Scientist: The site on this Mor transcription activator domain-containing protein from Sphingomonas mixes aromatic and aliphatic side chains with acidic and basic ones. How does a helical minibinder cover the nonpolar parts without stranding a charge away from water?

The target sequence is MRTRHAPDLVELIGEAAFVRLAEAFGGTRLYIPSKLDPDHEIVEAVGKDAAILLVERLAPDVIKVPLAREIRARHYRARNWSNARIARALQITESGVEKLFRRVPDDAKSSPQLDMFR

The starting binder is SEAERRRREVEYLEERMAEVSRLYEEAKRRAARRPSGGYEEVKREHDELDREFNRFLTKYRKGKVEKFDEQVRYFKRKMRNLKRALERLLRELQ

This is the structural model for those sequences.
């Protein structure tokens, strides 16, 4: 079983499809078969085009799908979700959501940076 | 719990199927250069097993598997037998 890193999966299938993958399978094992039926749950979760890319590049394999909380939180906030809604989706506390969005400050002298943690 | 037991069984089957499919892909590569009558039979068996197993997984995730333990025994047997056939074929195609 291989752990796949979130940036690599985002590059492969795009952020929206990756968020769907992580929502459906994040933190769990996912069997990627050599061939996908159109009604396979991977196809249902990420769409046909993204599923084809997963099979072409990764199959046959069992992978561990990342939770990808930071990428998902940013994706949801871009859609105007509240901290409470994001916390429920990620199954963490609202304080945990605040920590995910907290920048690492370089006081007074630098541009904000996005923390790529998790 | 029974849910956890079933999850572990399904995870075991997934690992075995990935292993079998990797052997099949290697046999496919070798057979493209060295025609073998044994490859066509293995291809047919692999394609059928892959289709059956994906349908089993879909039913499992929807909570619709009947006779779960019998199906697990069936897949264990089929995967083991196909693995042996693939290992023999790969030795022939070296």

Colleague: That depends on each side chain's size and chemistry. All structures and outcomes here are computed, not measured, with each verdict resting on how a predicted interface scores.

At the start, binder E14, M17 and A18 on the first helix join F53 and L57 on the second around target Y31, which lies on a strand. Binder E15, R22 and D47 form salt bridges with target R29, D61 and K35, respectively. Each round is compared with the parent sequence, meaning the best design so far.

Scientist: What does K62H do in the opening round?

Colleague: K62H scores about level with the parent sequence. The lysine, on the second helix, has no consistent contact with the target, so there is little obvious to lose. The variant cannot be placed confidently, which leaves the histidine's contacts unknown.

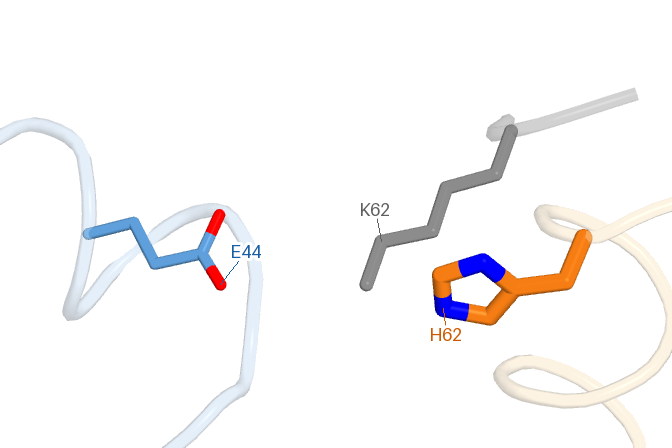
Binder mutation K62H is shown near target E44, with the old side chain gray, the new one orange and target residues blue. The close-ups each come from a single predicted structure, whose polar contacts are dashed; the text goes by what most predictions agree on, which may be fewer bonds.

Scientist: How about R22I, on the first helix?

Colleague: R22I is expected to reduce affinity. The arginine pairs with target D61, and isoleucine has no charge with which to replace that salt bridge. This is a plausible cause, though the variant's placement is too uncertain to confirm it.

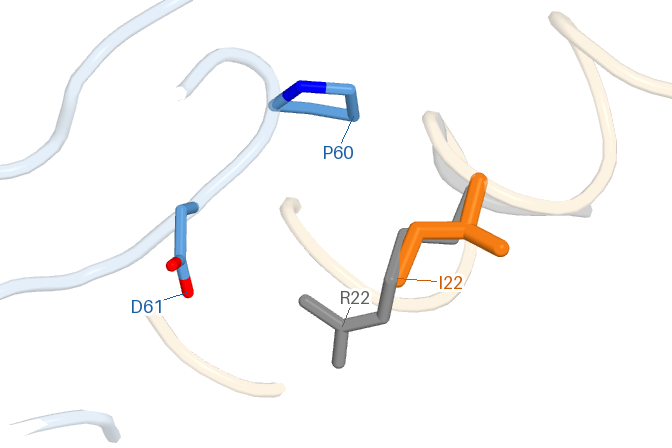
Binder mutation R22I is shown with target P60 and D61.

Scientist: And A18F, one turn back along that helix?

Colleague: A18F is inferior by the score. The alanine's methyl group already rests against target Y31 and D61, so a phenyl ring may need more room than there is. With no reliable pose for the variant, crowding remains an inference.

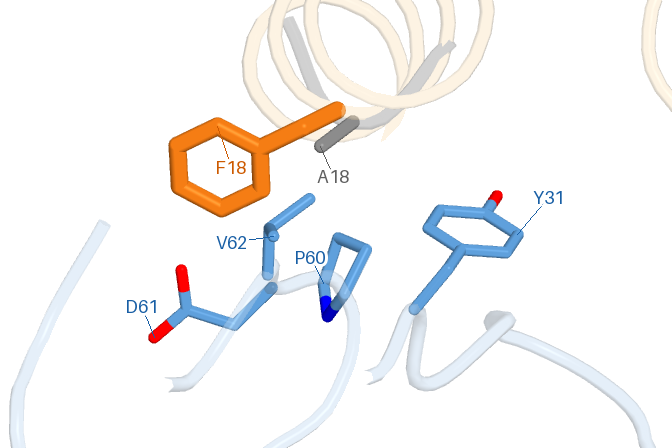
The A18F variant is laid onto the earlier design's pose, beside target Y31, P60, D61 and V62.

Scientist: What happens with N54S, on the second helix?

Colleague: The score is essentially unchanged. The asparagine lies against target P33 and hydrogen-bonds to the backbone of K35, while the shorter serine only grazes P33 and H40. Elsewhere, binder E15 gains a hydrogen bond to the backbone of target M1, and binder R22 loses its salt bridge with target D61. These shifts may offset each other.

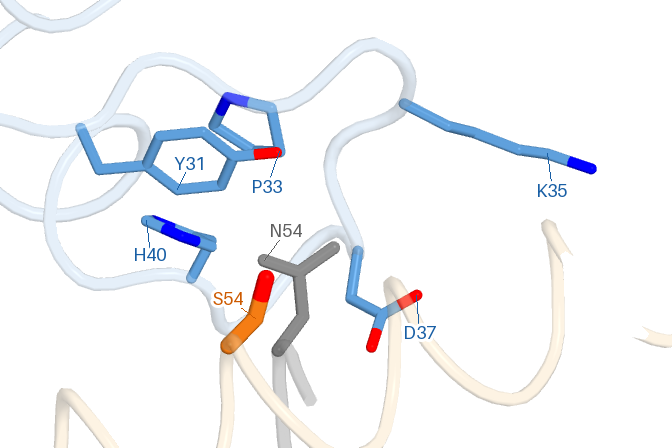
Binder mutation N54S is shown with target Y31, P33, K35, D37 and H40.

Scientist: What about A18V?

Colleague: A18V is predicted to bind far better, and it becomes the parent sequence. Valine keeps alanine's contacts with target Y31 and D61 and also reaches P60. Binder R22 gains a hydrogen bond to that proline's backbone as well. Taken with the phenylalanine result, this suggests a small hollow that a compact branched group fills and an aromatic ring overfills.

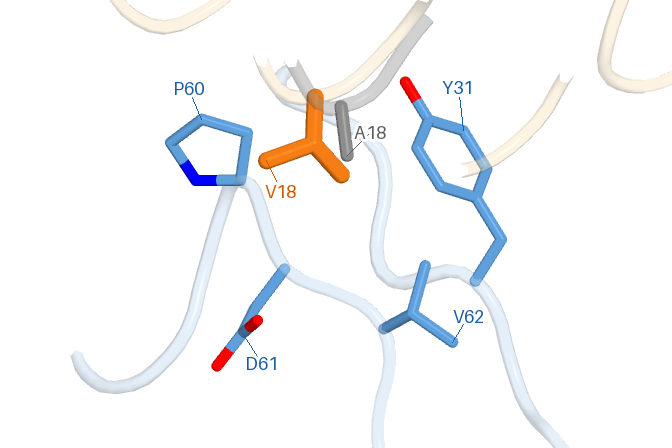
Binder mutation A18V is shown with target Y31, P60, D61 and V62.

Scientist: With V18 in place, how does E11D fare?

Colleague: It scores about the same. Both acids, early in the first helix, lie against target R29, and the shorter aspartate also forms a salt bridge with it. An exposed ion pair competes with water, which may be why the added bridge brings no clear gain.

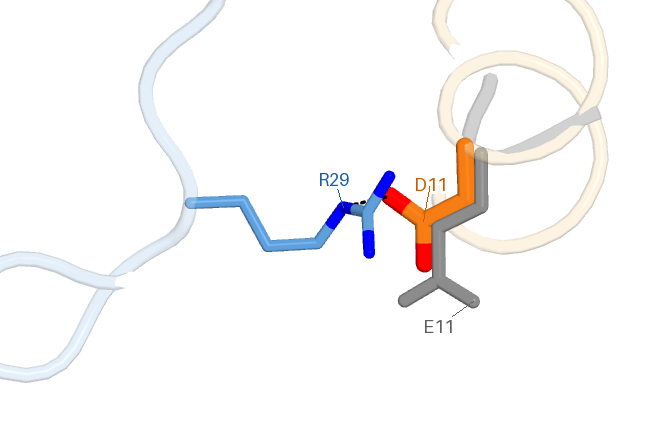
Binder mutation E11D is shown with target R29.

Scientist: And the opposite exchange, D47E?

Colleague: Predicted affinity holds steady. From the second helix, either acid makes a salt bridge with K35 in a target loop. The flexible lysine can presumably accommodate the extra methylene group.

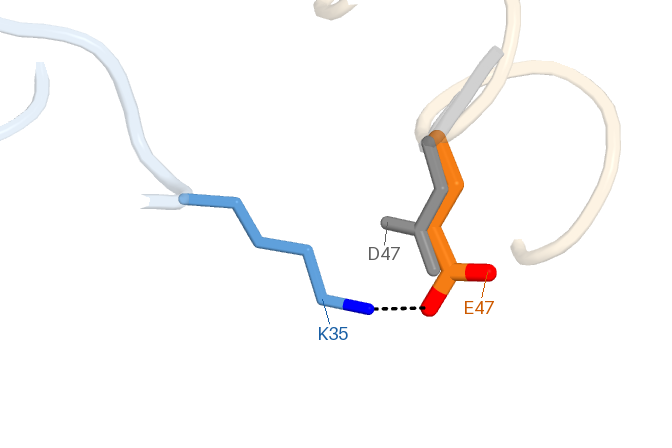
Binder mutation D47E is shown with target K35.

Scientist: Does T58N change anything?

Colleague: T58N is on a par with the parent sequence. Threonine on the second helix only brushes target E41, and asparagine does likewise. Both are short, neutral and polar, and neither engages the target much.

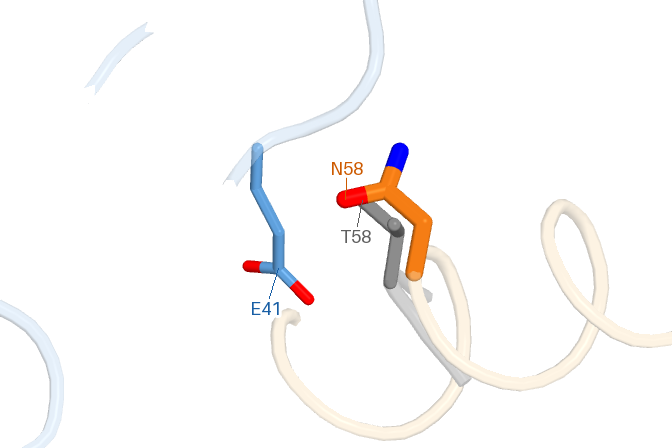
Binder mutation T58N is shown with target E41.

Scientist: What does N54E do?

Colleague: N54E scores below the parent sequence. In this background the asparagine rests on target P33 and H40, and so does glutamate, so those contacts don't explain the drop. One possibility is that a negative charge is unwelcome near target D37, D39 and E41.

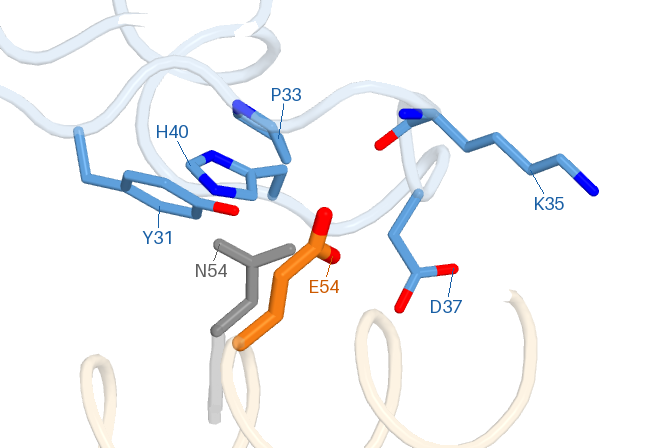
Binder mutation N54E is shown with target Y31, P33, K35, D37 and H40.

Scientist: Back on the first helix, what about E14M?

Colleague: E14M is expected to enhance affinity by a large margin, so it joins V18 in the parent sequence. The glutamate lies on target Y31 and, in the V18 background, forms a salt bridge with R29. Methionine gives up the charge but fits against R29, Y31 and V62. Binder E15 also loses its salt bridge with target R29.

The likely lesson is that covering this patch is worth more than those ion pairs. Arginine has a hydrocarbon stem, which together with the tyrosine ring and the valine offers a good surface for a flexible nonpolar chain.

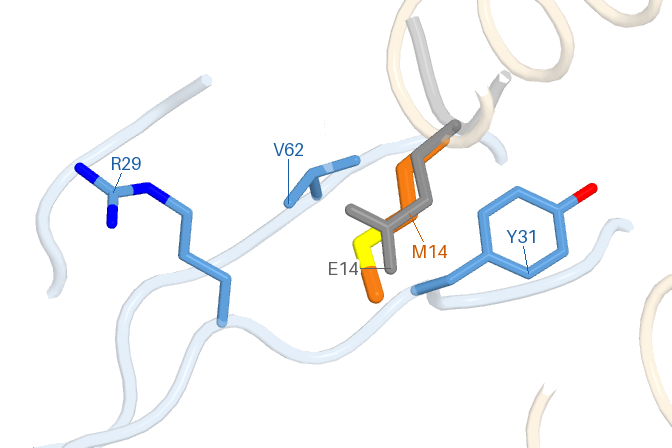
Binder mutation E14M is shown with target R29, Y31 and V62.

Scientist: How does S21K compare with that design?

Colleague: S21K is predicted to bind far worse. The serine, on the first helix, sits against target P60. Lysine touches Y31 and S34 as well, while the salt bridge between binder D47 and target K35 disappears. A long, charged chain probably fits poorly here and may disturb the neighboring loop, so touching more of the target is no guarantee of a better score.

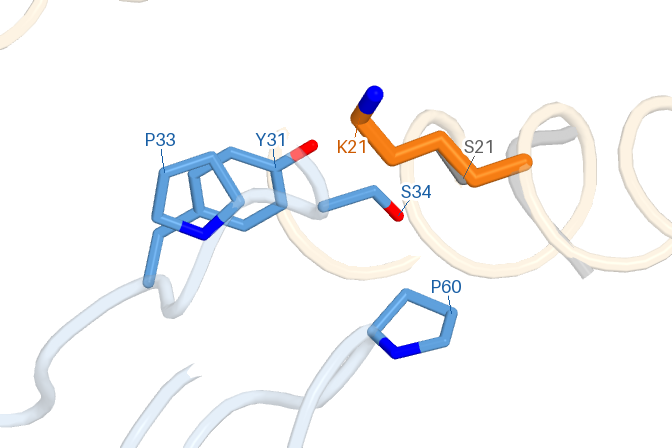
Binder mutation S21K is shown with target Y31, P33, S34 and P60.

Scientist: What about F53M, on the second helix?

Colleague: The score hardly moves. Phenylalanine leans on target Y31, whereas methionine makes no lasting contact with the target. That ring contact seems dispensable, perhaps because other binder residues still enclose the tyrosine.

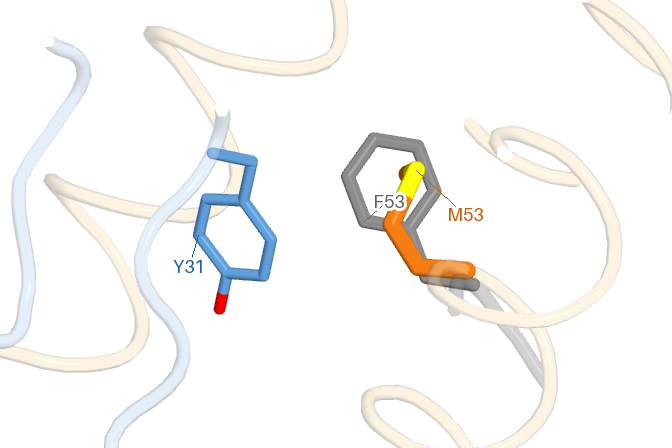
Binder mutation F53M is shown with target Y31.

Scientist: And N54L, next door?

Colleague: N54L comes out roughly even with the parent sequence. The asparagine now hydrogen-bonds to target H40, besides resting on it and on P33. Leucine cannot make that bond, but it touches both residues and adds Y31. Nonpolar contact may be compensating for the lost polar one.

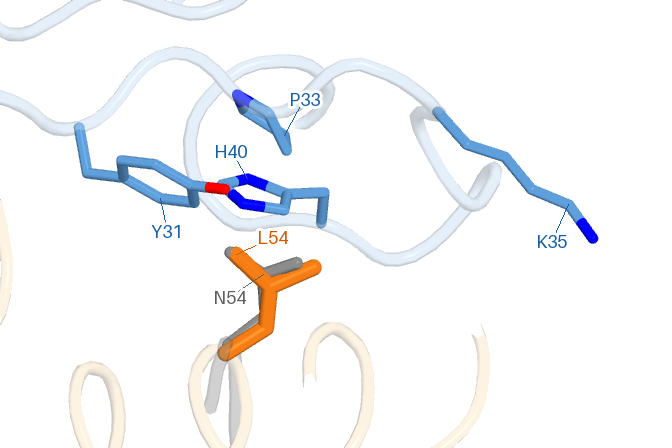
Binder mutation N54L is shown with target Y31, P33, K35 and H40.

Scientist: How does N54E fare now that M14 is present?

Colleague: It is again inferior by the score. Like asparagine, glutamate touches target P33 and hydrogen-bonds to H40, though its other packing shifts from H40 to Y31. Leucine is tolerated without that hydrogen bond and glutamate scores lower with it, so charge looks the likelier problem.

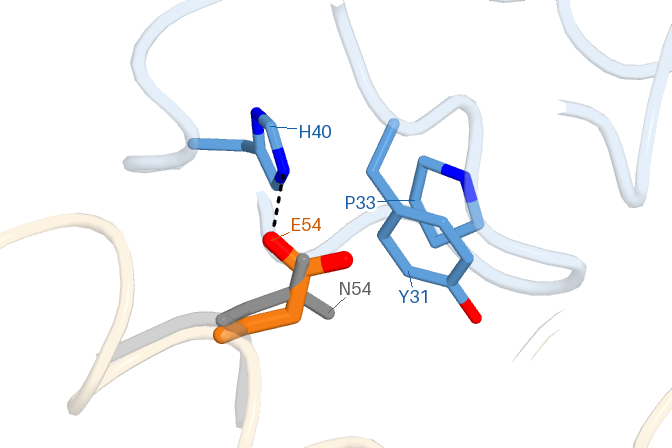
Binder mutation N54E is shown in the M14 background with target Y31, P33 and H40.

Scientist: What does reversing a charge with E15R do?

Colleague: E15R leaves expected affinity about where it is. In this parent sequence the glutamate, on the first helix, rests against target M1 and no longer pairs with R29. Arginine merely skims V62. With no salt bridge at stake, the position appears to accept either charge.

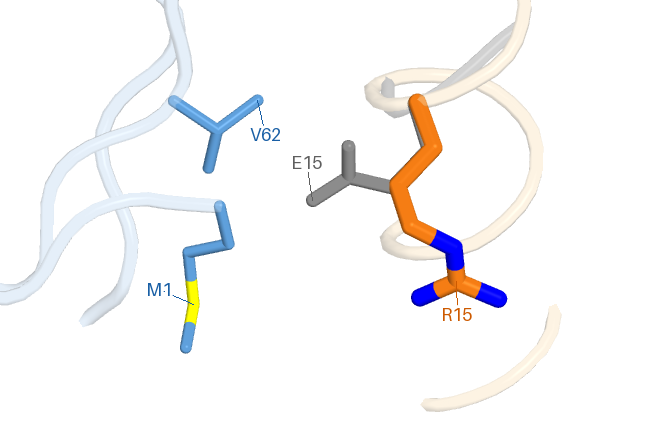
Binder mutation E15R is shown with target M1 and V62.

Scientist: And F53W?

Colleague: F53W is expected to reduce affinity. Tryptophan lies on target Y31 as phenylalanine does, but its neighbors lose contacts. Binder D50 no longer hydrogen-bonds to Y31, and binder N54 loses both its packing on target P33 and its hydrogen bond to H40. Since methionine is tolerated, the larger ring system is probably nudging the second helix out of position.

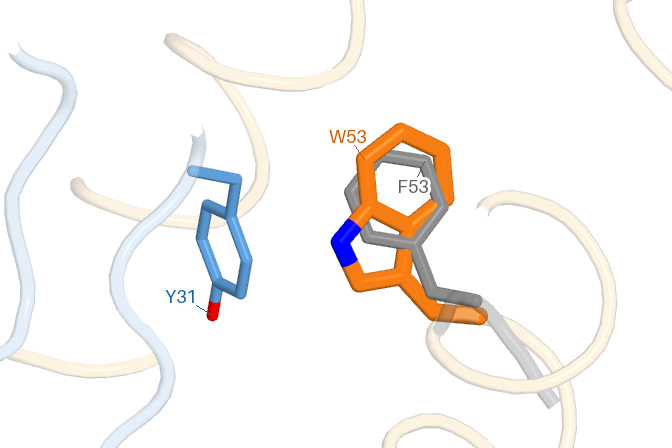
Binder mutation F53W is shown with target Y31.

Scientist: What happens with N54H?

Colleague: This variant scores below the parent sequence. Histidine keeps the asparagine's packing and hydrogen bond with target H40, but leaves P33 and touches E41. Serine and leucine, which are both tolerated, retain at least some contact with P33, so the rigid ring may fit this loop less well. That would be a different problem from glutamate's charge.

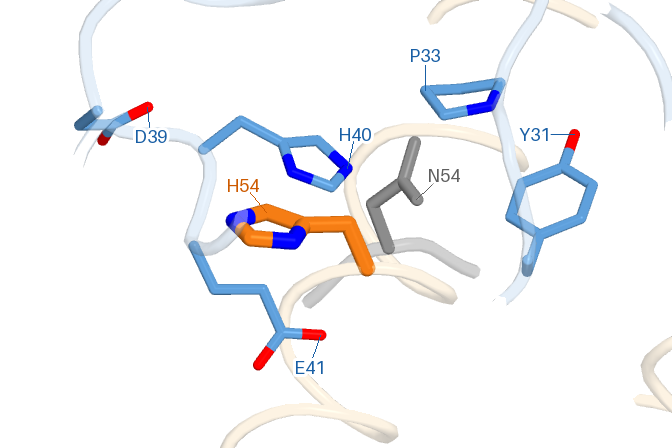
Binder mutation N54H is shown with target Y31, P33, D39, H40 and E41.

Scientist: How about R51K?

Colleague: R51K makes no appreciable difference to the score. Arginine and lysine both make only glancing contact with target D37 from the second helix. The positive charge is preserved, and its exact shape seems unimportant at this edge of the interface.

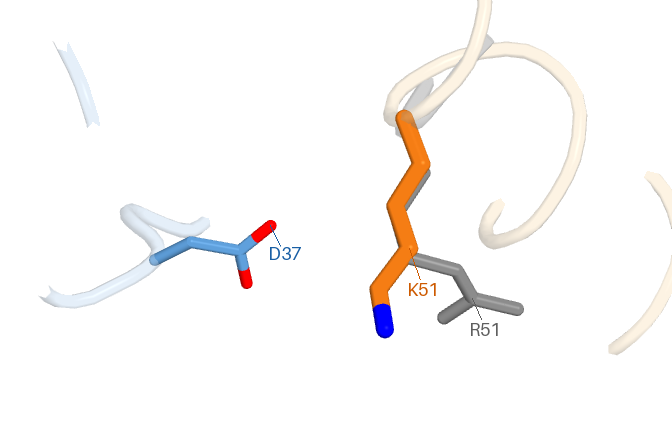
Binder mutation R51K is shown with target D37.

Scientist: And T58K?

Colleague: T58K is superior by the score and is carried forward. Where threonine just brushes target E41, lysine hydrogen-bonds to the backbone of D39 and forms a salt bridge with E44. Asparagine changes little here, so the gain probably comes from having both the reach and the positive charge to engage this acidic patch.

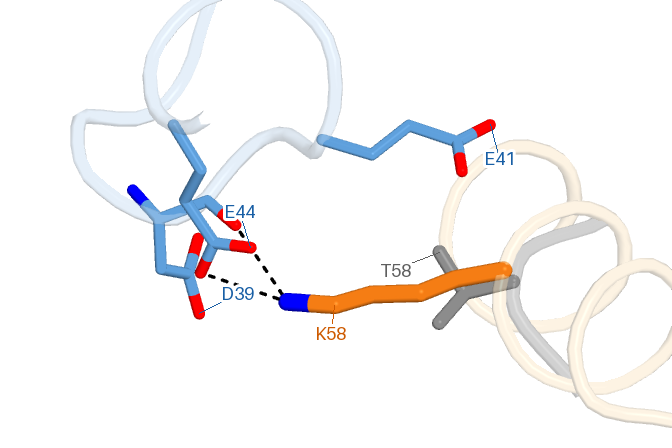
Binder mutation T58K is shown with target D39, E41 and E44.

Scientist: Which design comes out best overall?

Colleague: The one carrying E14M+A18V+T58K. It is predicted to bind far better than the starting binder, and its interface is modelled with confidence.

Its sequence is SEAERRRREVEYLMERMVEVSRLYEEAKRRAARRPSGGYEEVKREHDELDREFNRFLKKYRKGKVEKFDEQVRYFKRKMRNLKRALERLLRELQ

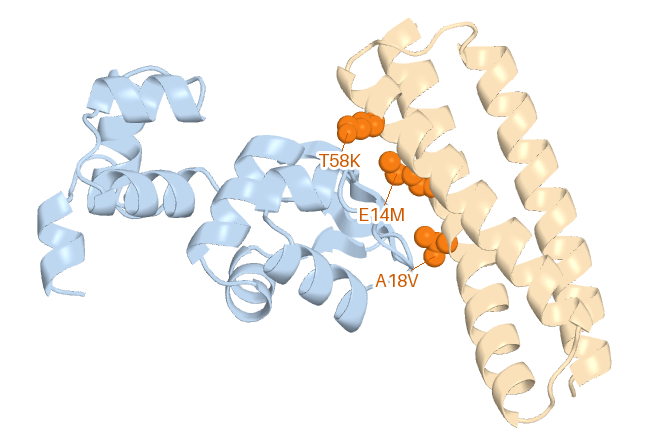
The whole final complex is shown with the target pale blue, the binder pale orange and the side chains that differ from the start as orange spheres.

Scientist: So what does this target want from a binder?

Colleague: The predictions favor a close nonpolar fit around target Y31. Binder position 14 does best with a flexible hydrophobic chain spanning target R29, Y31 and V62, and position 18 with a compact branched one reaching P60. Binder M17, F53 and L57 complete the surround and D50 hydrogen-bonds to the tyrosine, although only position 53 among these is varied.

Around that core, the predictions favor long, positive side chains facing the target's acids: binder R22 with D61, and K58 with E44. Binder R61 also pairs with target E41, though no round tests it. Position 21 is best left small, and position 54 accepts neutral asparagine, serine or leucine. Positions 11, 15, 47 and 51 tolerate the swaps tried.

The changes to avoid, by these predictions, are phenylalanine at 18, lysine at 21, isoleucine in place of the arginine at 22, tryptophan at 53, and glutamate or histidine at 54.